# Nanobody mutations against an IrrE N-terminal-like domain

The target is an IrrE N-terminal-like domain-containing protein from Eubacteriales.

Target sequence: MNIPEIVRIGGVKYEVRYEEGLNNGTSLAYGHIDYDKTMIRLAPGLQSKQGECKTLLHEILHGVSKHFDLEIENDENTIDALARGLYMVIVDNPEMFGVVPQL

Starting nanobody, numbered sequentially: QVQLVESGGGLVQAGGSLRLSCTASGRITDLWAFAWFRQAPGKEREFLATVTWGNGKTYYMDSVKGRFTISRDKGKNTVYLQMDSLKPEDTAVYYCTAPSEDSPYKDYWGQGTQVTVSS

Backbone model:
Amino acid sequence: MNIPEIVRIGGVKYEVRYEEGLNNGTSLAYGHIDYDKTMIRLAPGLQSKQGECKTLLHEILHGVSKHFDLEIENDENTIDALARGLYMVIVDNPEMFGVVPQL
Amino acid sequence: QVQLVESGGGLVQAGGSLRLSCTASGRITDLWAFAWFRQAPGKEREFLATVTWGNGKTYYMDSVKGRFTISRDKGKNTVYLQMDSLKPEDTAVYYCTAPSEDSPYKDYWGQGTQVTVSS
């Protein structure tokens, strides 16, 4: 799974950018979705590529949850568990998601 | 299953220097970066700096930039925080942290080392 430059959520284009020193003050932040600027920020150099992909899915699920006004948008533990679970389903079932196997 | 142990804290006069160490053990091959935080009495934890384990790239918060230097020694599985020009406001428990791939929001944390800067 690759990190795209743009992700579309509910018809909205979110720009994906790396940002140095991303944090929430009391802990490291690995990702952040900015609804006002339509931007997803990822922290460079803190995770493996797989970790960054899981983080991107985490932020996407925030975006999906906000689109439908779901309460889980405020529940980081639930969002992250779903993102990590979905990552496993996507990588284990690539044809289901329109991903063509590479040789 | 990574353990982080901080050391090197102590009492120092204002204007002095200290070097903190953070030694990693266990499944250290899963570590991608380290960070230092501190927490003064009655305050929330404060992010200070990061270092990328592989290439040694660093980032500093403005509050410590120019006074503190983060570095790593891969041969010793150790991260350092060199603290210069210390002020009484730097008095805190200093924590070393590292990202966890398997447990989001459950980064590895050391137990902390006390730094006390007297005026």

All structures and binding outcomes here are computed predictions, not measurements.

## The CDR loops and target residues 20–48

The first candidate puts leucine in place of the binder's Pro99, a CDR3 residue resting on target Tyr30 and Leu46. Predicted affinity is lower, and the starting design remains the incumbent. No reliable pose emerges, perhaps because proline's compact ring suits the loop in this setting.

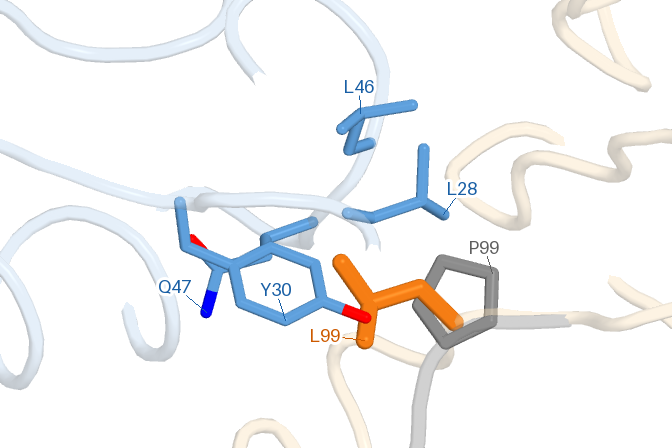
Leucine in place of Pro99, overlaid near target Tyr30 and Leu46, with the old side chain gray, the new orange and the target blue. Here and below, any dashes link polar atoms that lie close in one sampled model; the text goes by what most predictions agree on, which may be fewer bonds.

Next come tyrosine in place of Trp32 (CDR1), which lies against target Gln47 and Ser48, and arginine in place of Lys57 (CDR2), which forms a salt bridge with target Glu20. The pair is predicted to strengthen binding and is carried forward. Both positions keep their partners, consistent with preserving an aromatic ring and a positive charge. Neither mutation can be credited alone.

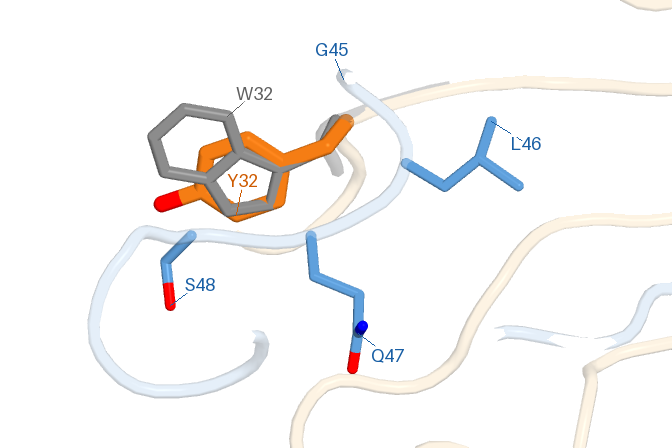
Tyrosine in place of Trp32, beside target Gln47 and Ser48.

Isoleucine in place of Pro99 revisits the contact with target Tyr30 and Leu46. The calculation strongly disfavors it. The pose is again uncertain, suggesting that hydrophobicity alone cannot replace proline in these surroundings.

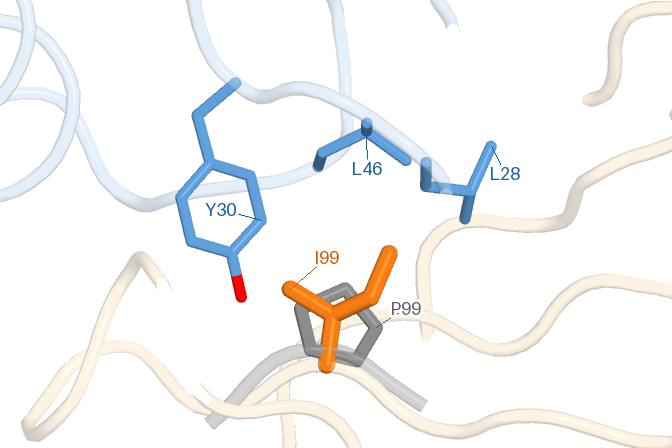
Isoleucine in place of Pro99, near target Leu28, Tyr30 and Leu46.

Valine in place of Ala33, which touches target Leu46, comes with serine in place of Thr97, which grazes target Leu28. Predicted affinity falls steeply. Valine might crowd its site, but without a dependable pose neither mutation can be singled out.

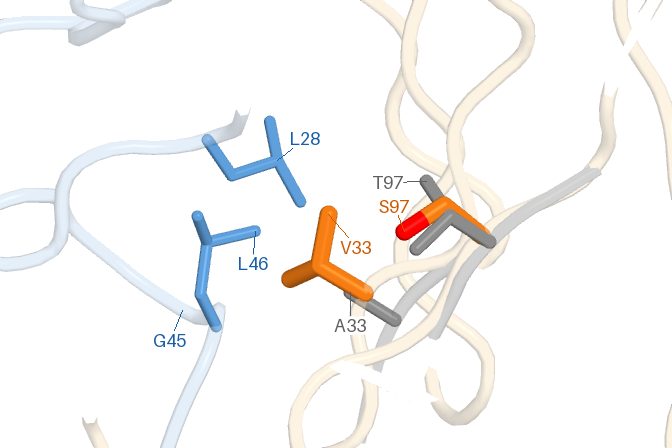
Valine in place of Ala33 and serine in place of Thr97, overlaid near target Leu28 and Leu46.

## CDR3 and the flanking loops

In CDR3, tyrosine in place of Ser103 replaces a hydrogen-bond partner of target Asp80. This candidate is favored by the calculation and becomes the incumbent. Tyr103 makes no persistent target contact, while binder Glu101 now leans on target Ser48 and binder Tyr105 on target Arg84. The benefit may come indirectly, through loop rearrangement.

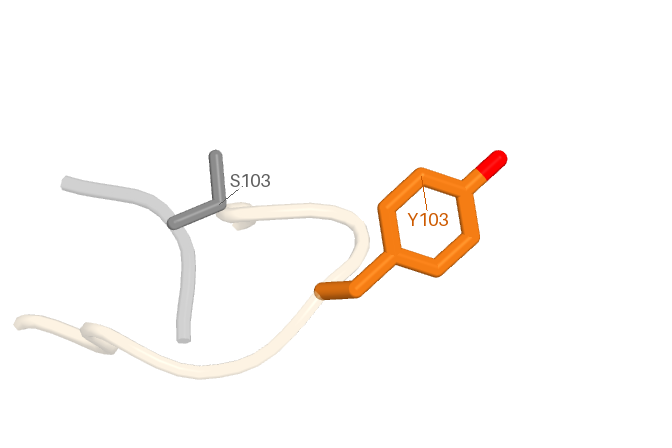
Tyrosine in place of Ser103, with the old binder overlaid and no target residue close enough to draw.

Phenylalanine in place of Tyr59, which covers target Glu20 and Gly21, accompanies asparagine in place of Asp107, which hydrogen-bonds to target Tyr30. Together they are predicted to weaken binding greatly. Phe59 keeps its contacts, whereas Asn107 only brushes target Leu28 and Tyr30. The lost hydrogen bond is a plausible cause, though not an isolated one.

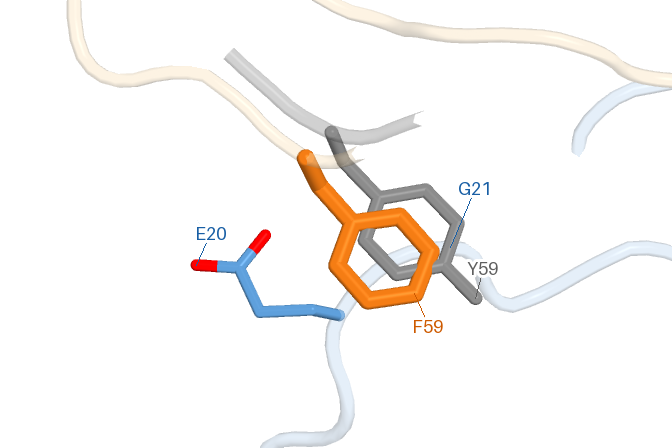
Phenylalanine in place of Tyr59, beside target Glu20 and Gly21.

Phenylalanine in place of Tyr59, over target Glu20 and Gly21, is now paired with isoleucine in place of Pro99, which meets target Leu28, Tyr30 and Leu46. Predicted affinity is far lower, and no trustworthy pose results. Isoleucine's earlier showing suggests it could account for this by itself.

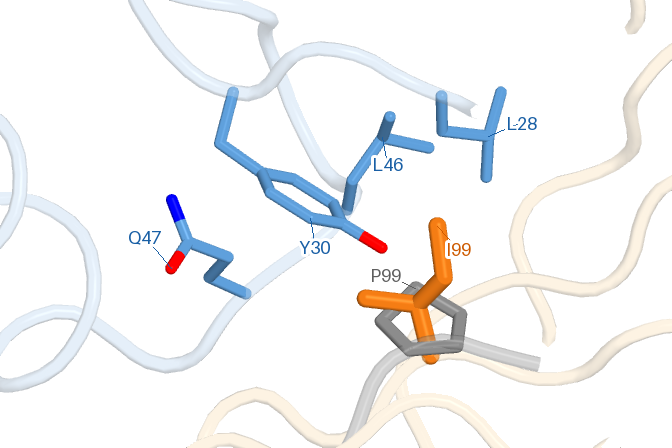
Isoleucine in place of Pro99, overlaid near target Leu28, Tyr30 and Leu46.

Another candidate has leucine in place of Ala35, which touches target Leu28, and aspartate in place of Glu101, which hydrogen-bonds to the side chain and backbone of target Ser48. It is heavily disfavored by the calculation. The pose is unresolved, so crowding by leucine and aspartate's shorter reach are only possible explanations.

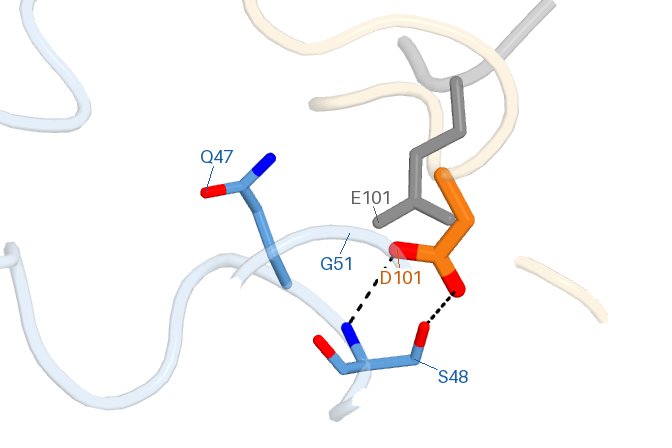
Aspartate in place of Glu101, near target Gln47 and Ser48.

Isoleucine in place of Pro99, against target Leu28, Tyr30 and Leu46, is tried alone with binder Tyr103 present. Modelled binding weakens sharply, with no settled pose. This loss does not require Phe59.

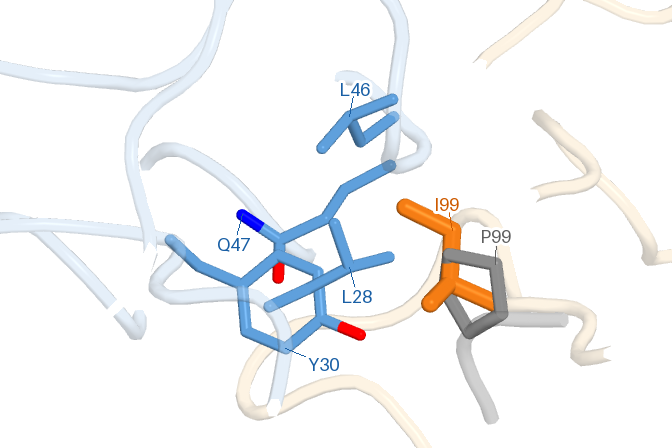
Isoleucine in place of Pro99, overlaid beside target Leu28, Tyr30, Leu46 and Gln47.

## CDR2 and target Glu20

Serine in place of Arg57 is combined with serine in place of Tyr59. The arginine pairs with target Glu20 and hydrogen-bonds to the backbone of target Pro44, while the tyrosine covers target Glu20 and Gly21. Predicted affinity drops, so the incumbent stays. Ser57 has no lasting contact, and Ser59 hydrogen-bonds to the Gly21 backbone, probably too little to replace a salt bridge and an aromatic surface.

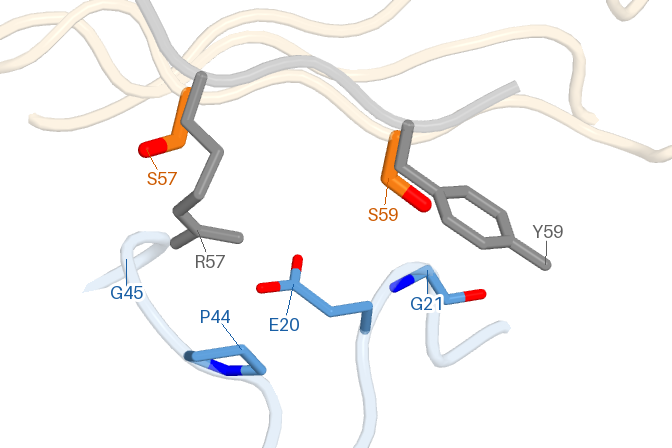
Serines in place of Arg57 and Tyr59, near target Glu20, Gly21 and Pro44.

## CDR3 and CDR1 along the target's helices and loops

Alanine in place of Tyr105 removes a CDR3 ring that rests on Arg84, in a target helix. The mutation is predicted to strengthen binding and is kept. Ala105 only skims target Asp80 and Arg84, but binder Tyr103 now reaches target Ala81, and binder Asp102 gains a backbone hydrogen bond to Arg84. Less bulk may let these neighbors settle closer.

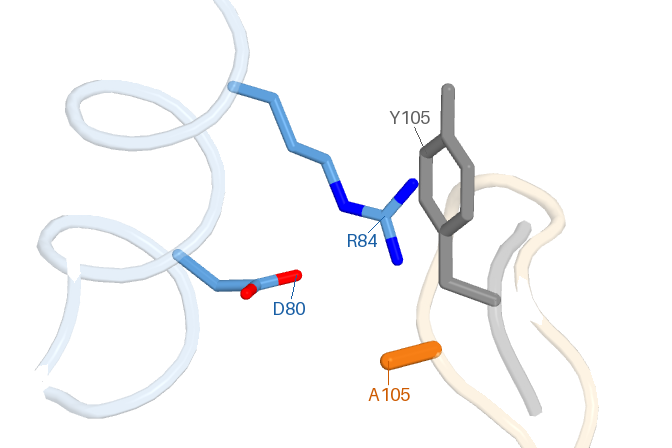
Alanine in place of Tyr105, near target Asp80 and Arg84.

Lysine in place of Tyr32, which lies on target Gln47 and Ser48, joins isoleucine in place of Pro99, which contacts target Leu28, Tyr30 and Leu46. Predicted affinity is higher, and this candidate becomes the incumbent. The pose shifts: Lys32 lies along target Leu46 and hydrogen-bonds to its backbone, while Ile99 sits against target Leu28, Ala29 and Tyr30. Isoleucine's branched side chain apparently suits this arrangement, which Lys32, the earlier Ala105 or both may permit.

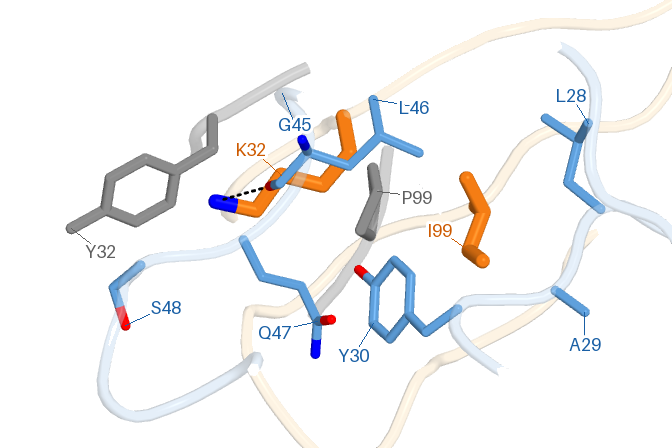
Lysine in place of Tyr32 and isoleucine in place of Pro99, near target Leu28, Tyr30 and Leu46.

In CDR1, leucine in place of Phe34 alters a residue that only grazes target Leu28. The calculation disfavors it by a wide margin. Leu34 is equally peripheral, yet binder Asp102 loses hydrogen bonds to target Gln47 and Ser48. The phenylalanine may support the nanobody's loops from within.

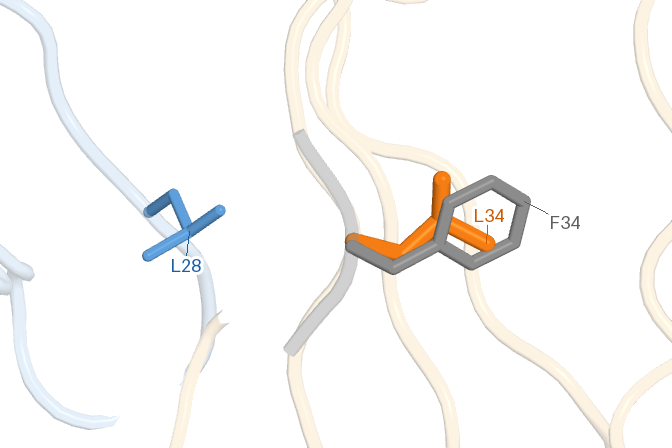
Leucine in place of Phe34, near target Leu28.

Leucine in place of Lys32, which bonds to the backbone of target Leu46, comes with asparagine in place of Ile99, which contacts target Leu28, Ala29 and Tyr30. Predicted binding is much weaker, and no credible pose is found. Leucine's side chain cannot hydrogen-bond and asparagine offers little nonpolar surface, so either could be responsible.

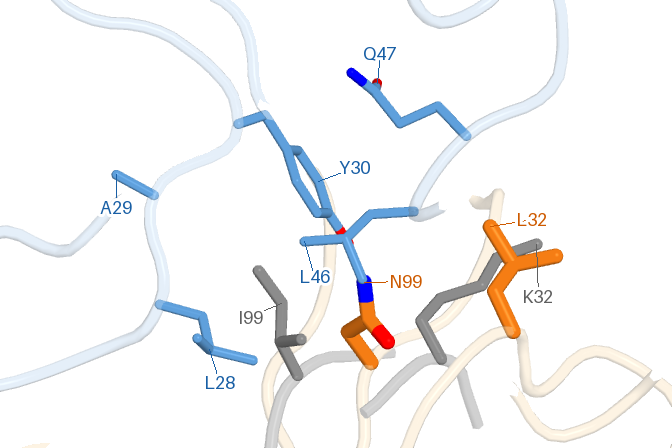
Leucine in place of Lys32 and asparagine in place of Ile99, near target Leu28, Tyr30 and Leu46.

Isoleucine in place of Asp102, which hydrogen-bonds to target Gln47, Ser48 and Gly51, is paired with asparagine in place of Asp107, which brushes target Ser27 and Leu28. Computed affinity is far lower. Asn107 gains a hydrogen bond to the Leu28 backbone, but nonpolar Ile102 holds no stable contact, and binder Tyr103 loses its bond to target His58. Losing the Asp102 network probably contributes.

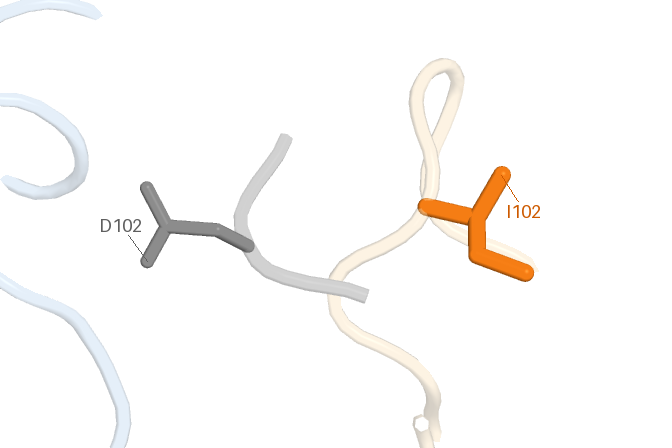
Isoleucine in place of Asp102, with the old binder overlaid and no target residue close enough to draw.

Glutamine in place of Asp102 changes only that partner of target Gln47, Ser48 and Gly51. It is predicted to weaken binding severely. Though polar, Gln102 also makes no consistent contact, and binder Tyr103 again loses its bond to target His58. The site seems to need aspartate's short reach, its negative charge or both.

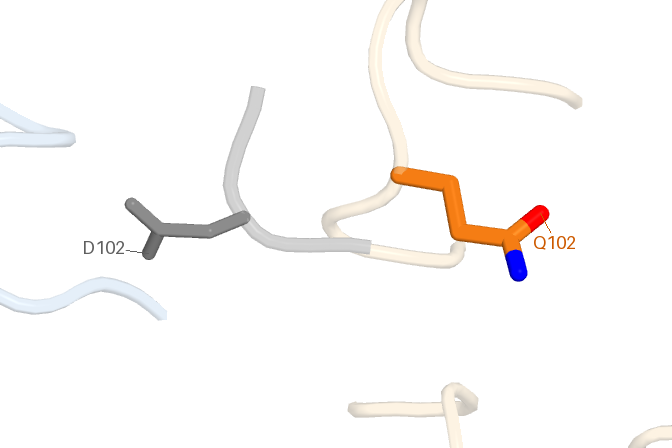
Glutamine in place of Asp102, with the old binder overlaid and no target residue close enough to draw.

## What this target wants

The best design carries Lys32, Arg57, Ile99, Tyr103 and Ala105. Its modelled interface is confident, and its predicted affinity is far above that of the start.

Final nanobody: QVQLVESGGGLVQAGGSLRLSCTASGRITDLKAFAWFRQAPGKEREFLATVTWGNGRTYYMDSVKGRFTISRDKGKNTVYLQMDSLKPEDTAVYYCTAISEDYPAKDYWGQGTQVTVSS

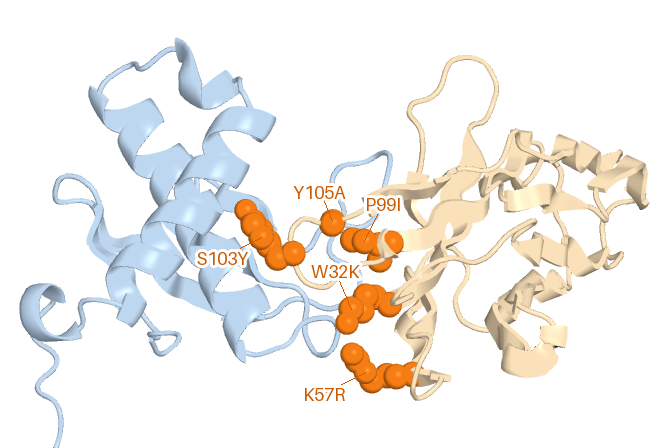
The final complex, with the target pale blue, the binder pale orange and the mutated side chains as orange spheres.

The predictions favor a short acidic side chain at binder position 102, hydrogen-bonded to target Ser48 and Gly51. Beside it, binder Tyr103 now lies against target Lys54, Thr55 and Arg84 and bonds to His58 and Asp80, with a small residue preferred at binder position 105.

Target Leu28, Ala29 and Tyr30 accommodate binder Ile99, but it is favored only alongside Ala105 and Lys32, which engages target Leu46. The best model also sets a positive residue at binder position 57 and an aromatic at 59 against target Glu20, while framework Phe37 and Phe47 cover the target loop from Gly21 to Ser27.

The calculations argue against replacing binder Asp102 or Phe34, trimming positions 57 and 59 together, or exchanging Pro99 without accompanying changes. Enlarging Ala33 or Ala35 and neutralizing Asp107 also look unfavorable, though each is tested only in combination.